# Designing a nanobody against a bacterial DUF4377 domain-containing protein

Target, a DUF4377 domain-containing protein: MLNKDLKNYLIALAIMVGFVSCQEESPTRAIITVTTSNGAPAYDGANSCKVILSQQGQINSAGNESNVYKMDYTSSNGSVEFEFVNEAILNIDVEYTTGNDIYTAESVIKLVREELVRKTVVVN

Starting nanobody, numbered sequentially rather than by an antibody scheme: EVQLVESGGGLVQTGDSLRLSCAASGSTFNILLMAWFRQAPGKQRELVARVWLDGDIYYADFAKVRFTISRDTAKQTVYLQMSSLRPEDTAVYYCAVKVRAKDYWGQGTQVTVSS

The two are predicted to dock like this:
Amino acid sequence: MLNKDLKNYLIALAIMVGFVSCQEESPTRAIITVTTSNGAPAYDGANSCKVILSQQGQINSAGNESNVYKMDYTSSNGSVEFEFVNEAILNIDVEYTTGNDIYTAESVIKLVREELVRKTVVVN
Amino acid sequence: EVQLVESGGGLVQTGDSLRLSCAASGSTFNILLMAWFRQAPGKQRELVARVWLDGDIYYADFAKVRFTISRDTAKQTVYLQMSSLRPEDTAVYYCAVKVRAKDYWGQGTQVTVSS
Repeated sequence: MLNKDLKNYLIALAIMVGFVSCQEESPTRAIITVTTSNGAPAYDGANSCKVILSQQGQINSAGNESNVYKMDYTSSNGSVEFEFVNEAILNIDVEYTTGNDIYTAESVIKLVREELVRKTVVVN
Repeated sequence: EVQLVESGGGLVQTGDSLRLSCAASGSTFNILLMAWFRQAPGKQRELVARVWLDGDIYYADFAKVRFTISRDTAKQTVYLQMSSLRPEDTAVYYCAVKVRAKDYWGQGTQVTVSS
């Protein structure tokens, strides 16, 4: 009784440990796409968009903020990807500099743990 | 409510230097962007320079050589060092900041450059 049940338990445990070791959590990700008002990517052949994802919290007594601040630039297709550890609600700030003109936009994104969330931001 | 206090303006001669300061208070959140604008009589307000919290700096073409923007994040203060001032730099200089997708403006400080 014990040898048979214990053997099956150990085999099942070893299989579960092996599967758990091979199963990784999907990262929490965001793809931000920046377009002009006509729906084209915000890209002028040389310049792309600065994208900032941030969670604004109170400044601690040392002047530091432990909140999220991630910055990157879009590719020529107007998109950029960010990776995070956890879910969050983040502010999106976009700056598109083309020639002597600067265009900005603001938005919000809700990250879902272990999922990809997409958000399009229009600059005018 | 965010309040901005500009200082350092005044009357100077061509070739002089001035350092403008703008201290932000009343924000419990980080200031994402700090900027200087100027408005000459009869003209539209124009960007001089801006600096993001990550330290990324932009200058307008007229400012690239002669002006330097910097910020002290701990003091929530932005500076504009203006060198080799010219009469065409005569304007009201405004501090502007972005906090949580909202823009705040100072009252402005007059800079007058005599020939």

All structures and outcomes described here are computed predictions, not experimental measurements.

## The CDR2 and CDR1 contacts

The first candidate combines R50T, L53T and D54Y in CDR2. In the starting binder, Arg50 forms a salt bridge with target Glu95, and Leu53 rests against target Tyr69. Binder Asp54 pairs with target Lys50, and also touches and hydrogen-bonds to Tyr69. Predicted binding is greatly reduced, so the starting sequence remains the working design. No reliable pose emerges. Removing two salt bridges is a plausible cause, but the three mutations cannot be judged separately.

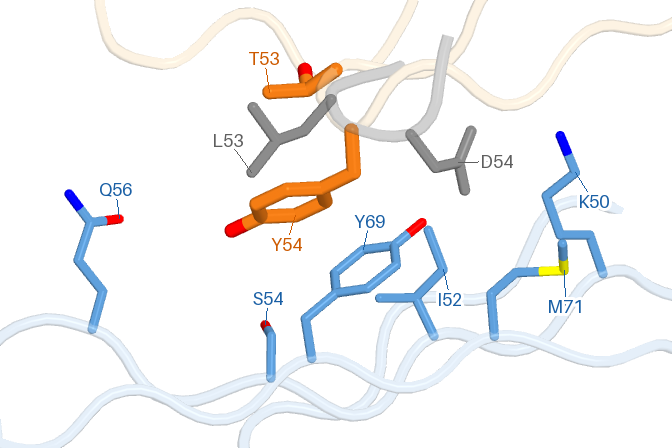
D54Y and L53T near target Lys50, Ile52 and Tyr69, with old side chains in gray, new ones in orange and target residues in blue. In every panel, a dashed line is a polar contact in that particular model; the text follows the consensus of the predictions, so the two can differ.

L32F changes a CDR1 leucine that lies against target Gln56 and Tyr69. Predicted affinity falls sharply, and the nanobody cannot be placed with confidence. Both side chains are hydrophobic, so the difficulty probably lies in the size or flat shape of the ring.

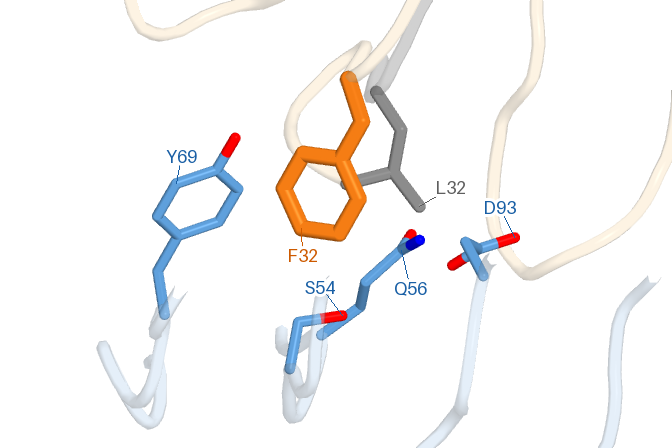
L32F beside target Ser54, Gln56, Tyr69 and Asp93.

F29N replaces the CDR1 phenylalanine that covers target Gln56 and Gly57. This mutation is predicted to destabilize the complex severely. There is no dependable structure to inspect, but a small polar amide may be a poor substitute for nonpolar packing, whether against the target or within the loop.

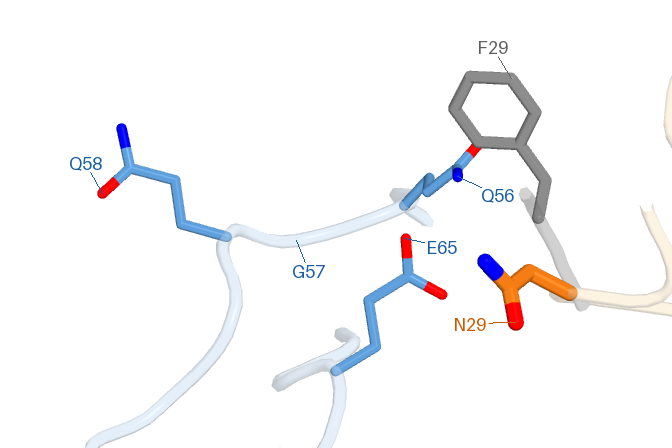
F29N near target Gln56, Gly57 and Glu65.

The next candidate carries T28I, F29W and D56K. Binder Thr28 touches target Gln58, next to the contacts of binder Phe29. In CDR2, Asp56 forms a salt bridge with target Lys50 while sitting near the like charge of target Glu95. Computed binding goes down steeply, leaving the pose uncertain. A lysine could repel Lys50 and a tryptophan could crowd CDR1, though neither effect is isolated.

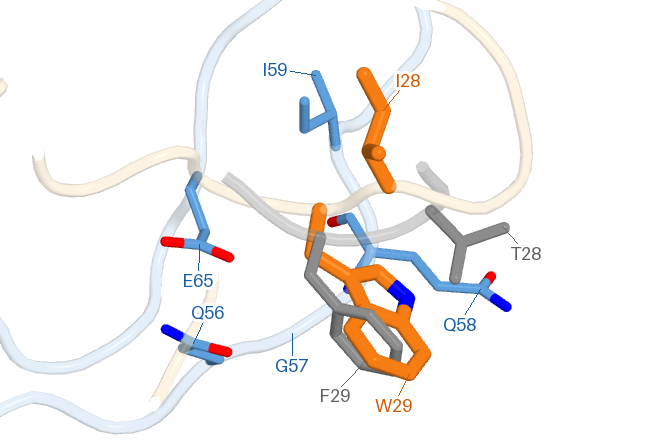
F29W and T28I, overlaid on the working design's pose, near target Gln56, Gly57 and Gln58.

D56E lengthens the binder aspartate that pairs with target Lys50 by one methylene group. The modelled interface deteriorates badly, with no trustworthy arrangement of the two chains. Negative charge alone is apparently insufficient. The longer side chain may misplace its carboxylate relative to Lys50, or bring it nearer target Glu95.

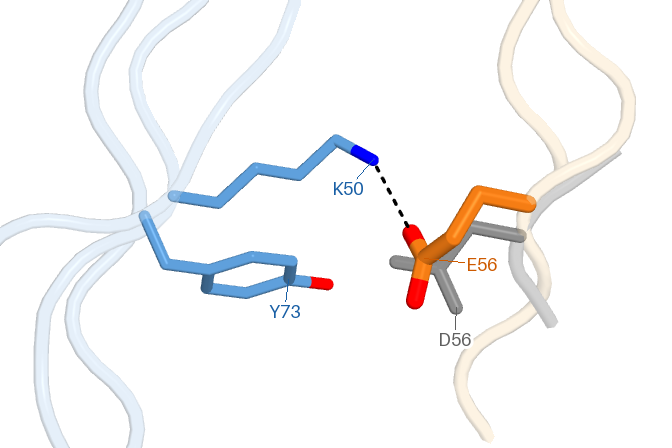
D56E beside target Lys50 and Tyr73.

F29V, L32I and R100S alter three binder residues that all touch target Gln56. Phe29 also meets target Gly57, Leu32 meets target Tyr69, and Arg100 in CDR3 makes a backbone hydrogen bond to Gln56. Predicted binding is improved, and all three mutations enter the working design.

Binder Val29 now leans on target Glu65, Ile32 keeps the Tyr69 contact, and Ser100 only grazes target Gln55, Gln56, Asn91 and Asp93. Binder Asn30 loses a hydrogen bond to Glu65 and gains contact with target Asn67. Less bulk around Gln56 may let the loops settle more comfortably, but no single mutation can take the credit.

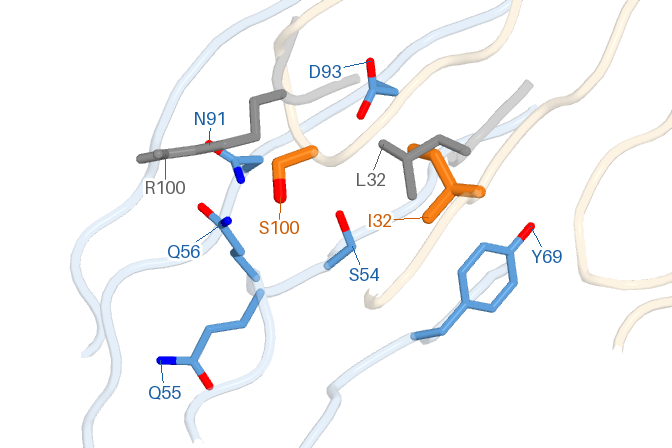
L32I and R100S among target Gln56, Tyr69, Asn91 and Asp93.

## Around target Ile102 and Tyr69

Y58P replaces the CDR2 tyrosine that rests on target Ile102. Predicted affinity falls far below that of the working design, and no clear binding mode appears. Proline removes the aromatic surface and a backbone hydrogen-bond donor, so it may disturb both the contact and the local fold.

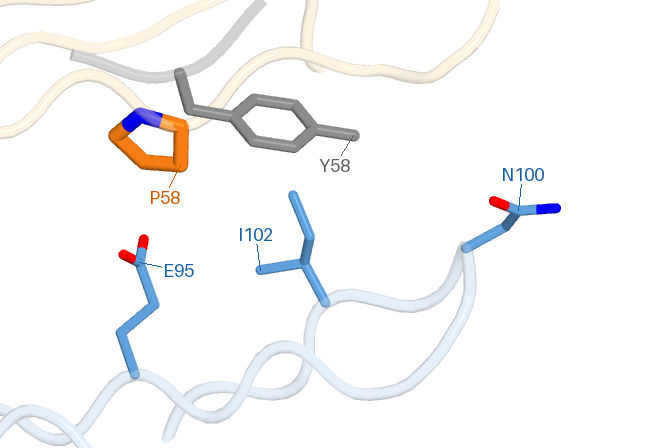
Y58P near target Glu95, Asn100 and Ile102.

N30Q and D56Q introduce two glutamines. Binder Asn30 hydrogen-bonds to the backbone of target Gln55 and touches target Asn67, while binder Asp56 pairs with target Lys50. Together they are predicted to destabilize the complex strongly, and the new contacts cannot be assigned. Either the extra length at position 30 or the lost charge at position 56 could be responsible.

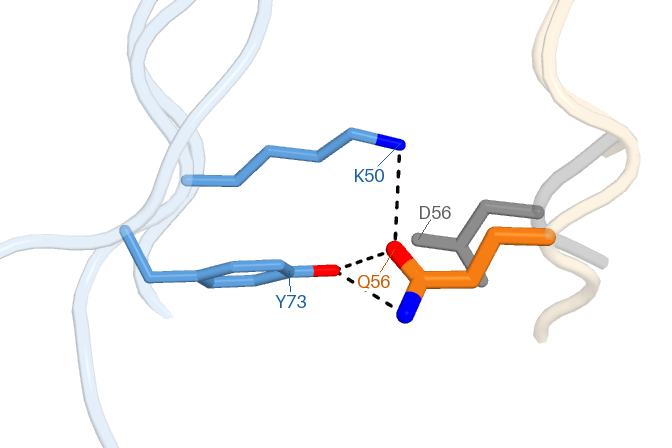
D56Q beside target Lys50 and Tyr73.

I32R puts arginine where the binder's isoleucine meets target Tyr69. Computed binding goes down by a wide margin, without a credible pose. A long, charged side chain is probably hard to fit, and costly to strip of water, in a site that accepts leucine or isoleucine.

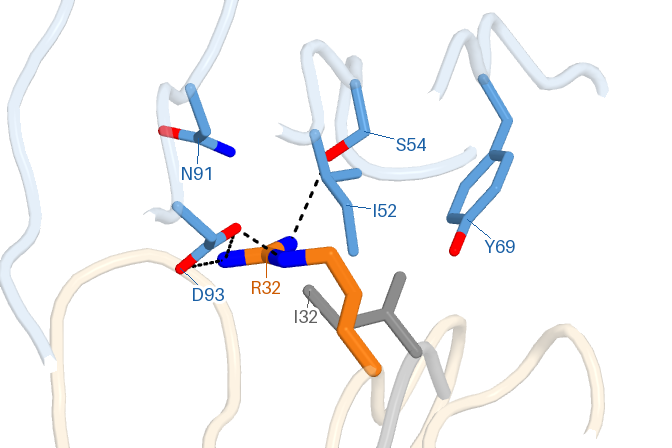
I32R among target Ile52, Ser54, Tyr69 and Asp93.

Another CDR1 candidate pairs N30D with I32F, changing the binder's contacts with target Gln55 and Asn67 at the first position and Tyr69 at the second. Predicted binding is heavily reduced, and the placement is unreliable. Aspartate lacks asparagine's side-chain hydrogen-bond donor. However, phenylalanine at position 32 is already unfavorable in the starting design, so the contribution of N30D is unknown.

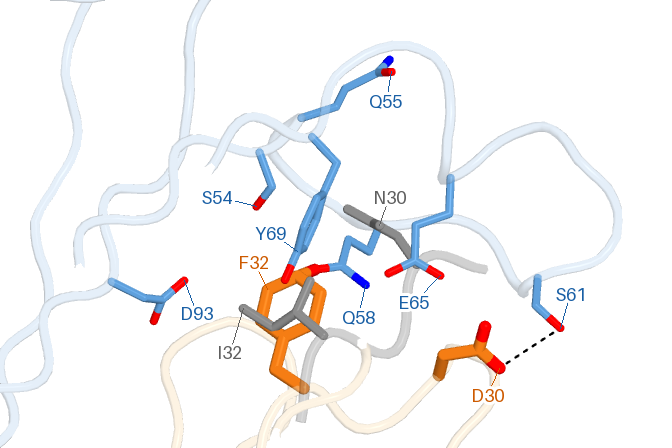
I32F and N30D near target Gln55, Glu65, Tyr69 and Asp93.

Y58I exchanges the binder ring lying on target Ile102 for a branched aliphatic group. Predicted affinity falls, though less drastically than with proline, and the working design keeps Tyr58. The new isoleucine contacts target Glu95 instead of Ile102, suggesting that it lacks the reach or shape to replace the ring.

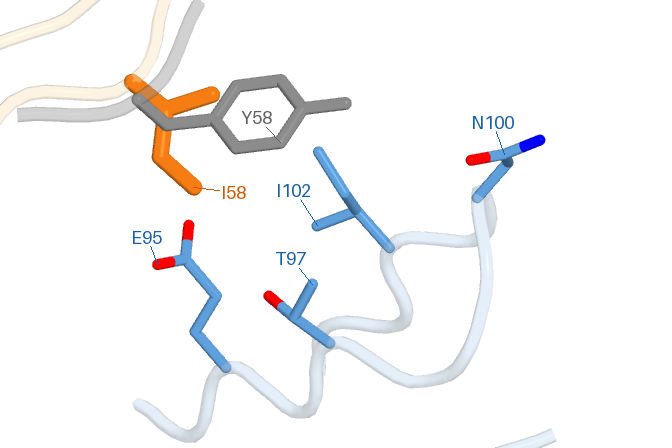
Y58I beside target Glu95, Thr97 and Ile102.

## The target's acidic strands and their neighbors

T28N and K98R change CDR1 and CDR3 together. In the working design, Thr28 has no consistent target contact, while Lys98 lies against target Asp93 and forms salt bridges with it and target Glu106. The modelled interface improves, and both mutations are carried forward.

Binder Arg98 keeps both salt bridges and now presses against Glu106. Binder Asn28 touches target Glu65, and both it and binder Asn30 gain backbone hydrogen bonds to target Gln56. Arginine's broad guanidinium group may suit the two carboxylates, and CDR1 may be better anchored. Either or both could explain the gain.

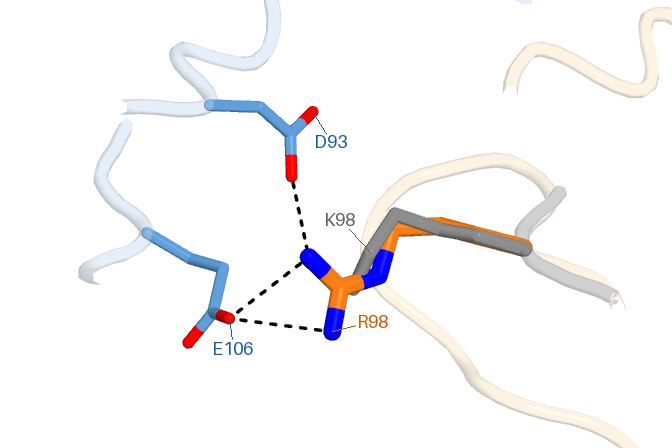
K98R with target Asp93 and Glu106.

Y58F removes only the hydroxyl from the binder tyrosine on target Ile102. Predicted binding is essentially unchanged, so the working design retains tyrosine. Phenylalanine preserves the Ile102 contact, and binder Asp61 gains a hydrogen bond to target Asn100. Set beside proline and isoleucine, this result suggests that the ring matters and the hydroxyl is dispensable.

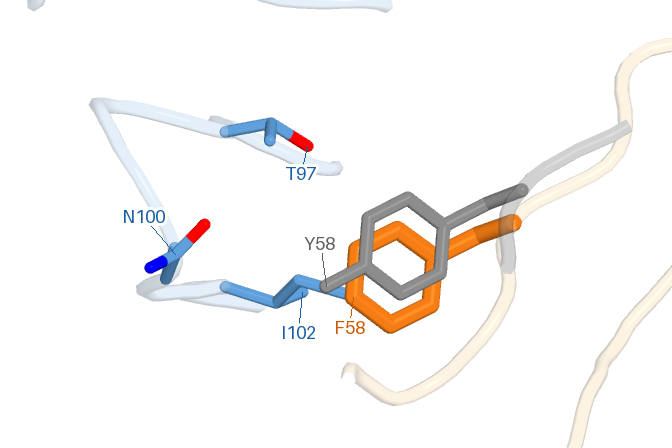
Y58F near target Thr97, Asn100 and Ile102.

I32K comes with A101L. Binder Ile32 currently touches target Ser54 and Tyr69, and Ala101 in CDR3 touches target Asn91. Computed binding goes down markedly.

The local contacts look attractive and do not explain this result. Binder Lys32 stays against Tyr69, hydrogen-bonds to Ser54 and forms a salt bridge with target Asp93, while binder Leu101 reaches target Asn91 and Val108. Elsewhere, however, binder Asn28 and Asn30 lose their hydrogen bonds to target Gln56, and Asn30 also loses its bond to the target's Gln55 backbone. The new contacts may come at the expense of CDR1's fit.

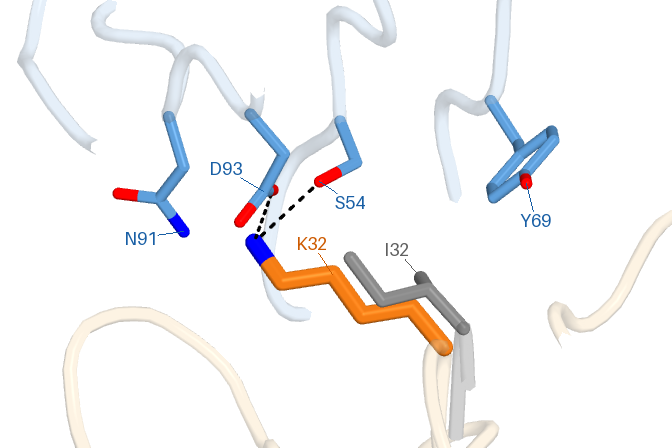
I32K among target Ser54, Tyr69, Asn91 and Asp93.

## The CDR2 charges and the CDR3 tip

D56V and A101G replace the binder aspartate paired with target Lys50 and the alanine against target Asn91. The modelled interface deteriorates severely, and no convincing pose remains. Valine cannot form the salt bridge, and glycine may loosen CDR3. Their effects are confounded, although every candidate that alters Asp56 fares poorly.

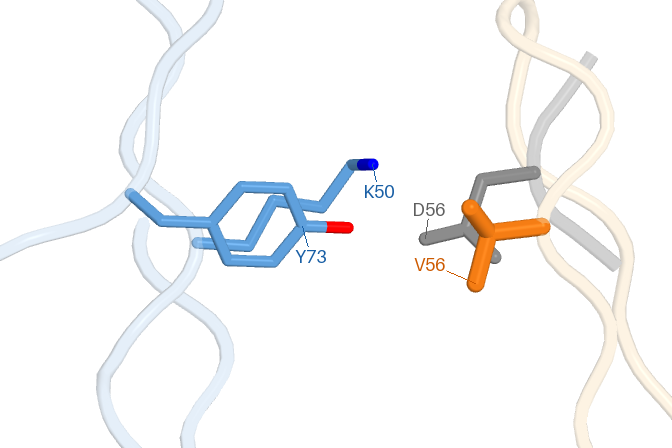
D56V beside target Lys50 and Tyr73.

R50Y changes only the binder arginine that pairs with target Glu95. Predicted binding is greatly reduced, with the nanobody's position left uncertain. A neutral, rigid tyrosine cannot reproduce the charge pair, which suggests that this salt bridge is an important anchor, although poor fit of the ring could also contribute.

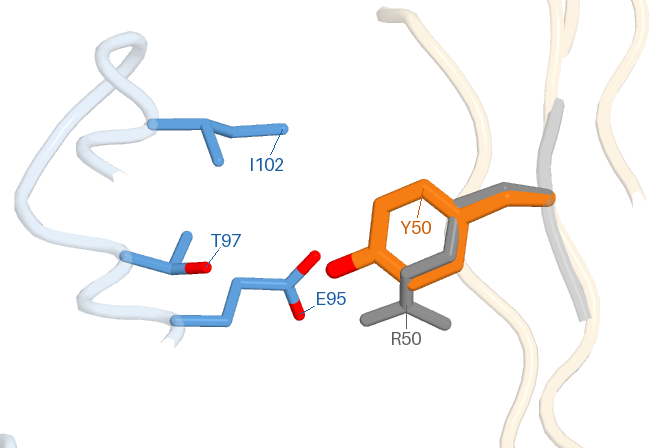
R50Y, overlaid on the working design's pose, near target Glu95, Thr97 and Ile102.

A101P places proline where the binder's alanine meets target Asn91. Predicted affinity rises, and the mutation joins the working design. Proline itself only brushes Asn91, but neighboring binder Ser100 now lies against that residue and makes a backbone hydrogen bond to it. Binder Asn28 also gains a backbone hydrogen bond to target Asn67. The benefit is probably indirect: by restricting the backbone, proline may hold CDR3 in a shape that fits the target.

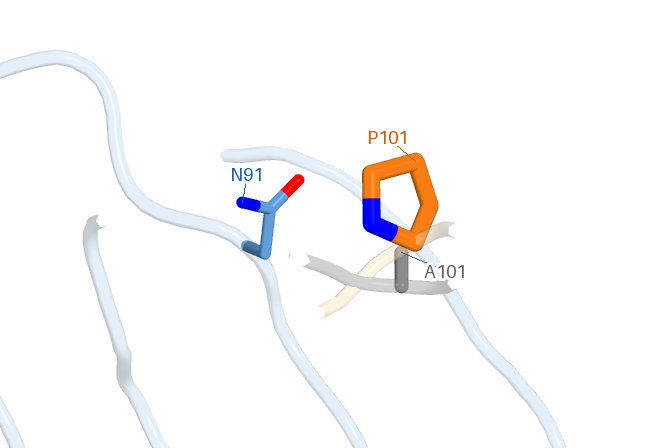
A101P beside target Asn91.

## The whole interface

The best design overall carries T28N, F29V, L32I, K98R, R100S and A101P. Its predicted binding is greatly improved over the starting nanobody, and its interface is modelled with confidence.

Final sequence: EVQLVESGGGLVQTGDSLRLSCAASGSNVNIILMAWFRQAPGKQRELVARVWLDGDIYYADFAKVRFTISRDTAKQTVYLQMSSLRPEDTAVYYCAVRVSPKDYWGQGTQVTVSS

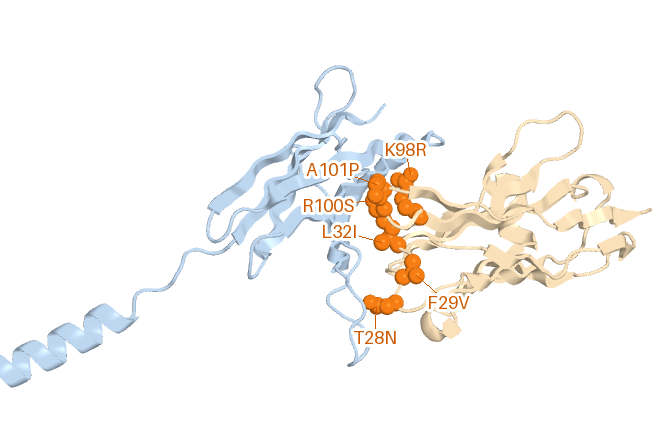
The final complex, with the target in pale blue, the binder in pale orange and side chains that differ from the start as orange spheres.

The predictions favor keeping CDR2 and its charge pattern: binder Arg50 opposite target Glu95, and binder Asp54 and Asp56 opposite target Lys50. Binder position 58 prefers an aromatic ring, tyrosine or phenylalanine, on target Ile102. Binder Trp52 lies across target Lys50, Ile52 and Glu95, and binder Leu53 meets target Tyr69. The case for Trp52, Leu53 and Asp54 rests mainly on contacts, since none is mutated alone.

In CDR1, the predictions favor a compact aliphatic residue at position 32 against target Tyr69 and a nonpolar residue at 29. Asparagines at 28 and 30 supply hydrogen bonds, largely involving backbone atoms, to target Gln55, Gln56, Asn67 and Val68. In CDR3, the favored combination is Arg98 bridging target Asp93 and Glu106, a small polar Ser100 bonding to target Asn91 and Asp93, and Pro101 beside it.

The predictions argue against aromatic or positively charged residues at binder position 32, asparagine at 29, loss of the ring at 58, and replacement of Arg50 or Asp56, even when glutamate preserves the latter's charge. Overall, they favor matched charges on the target's strands, with side chains that leave the binder's loops able to make their backbone hydrogen bonds.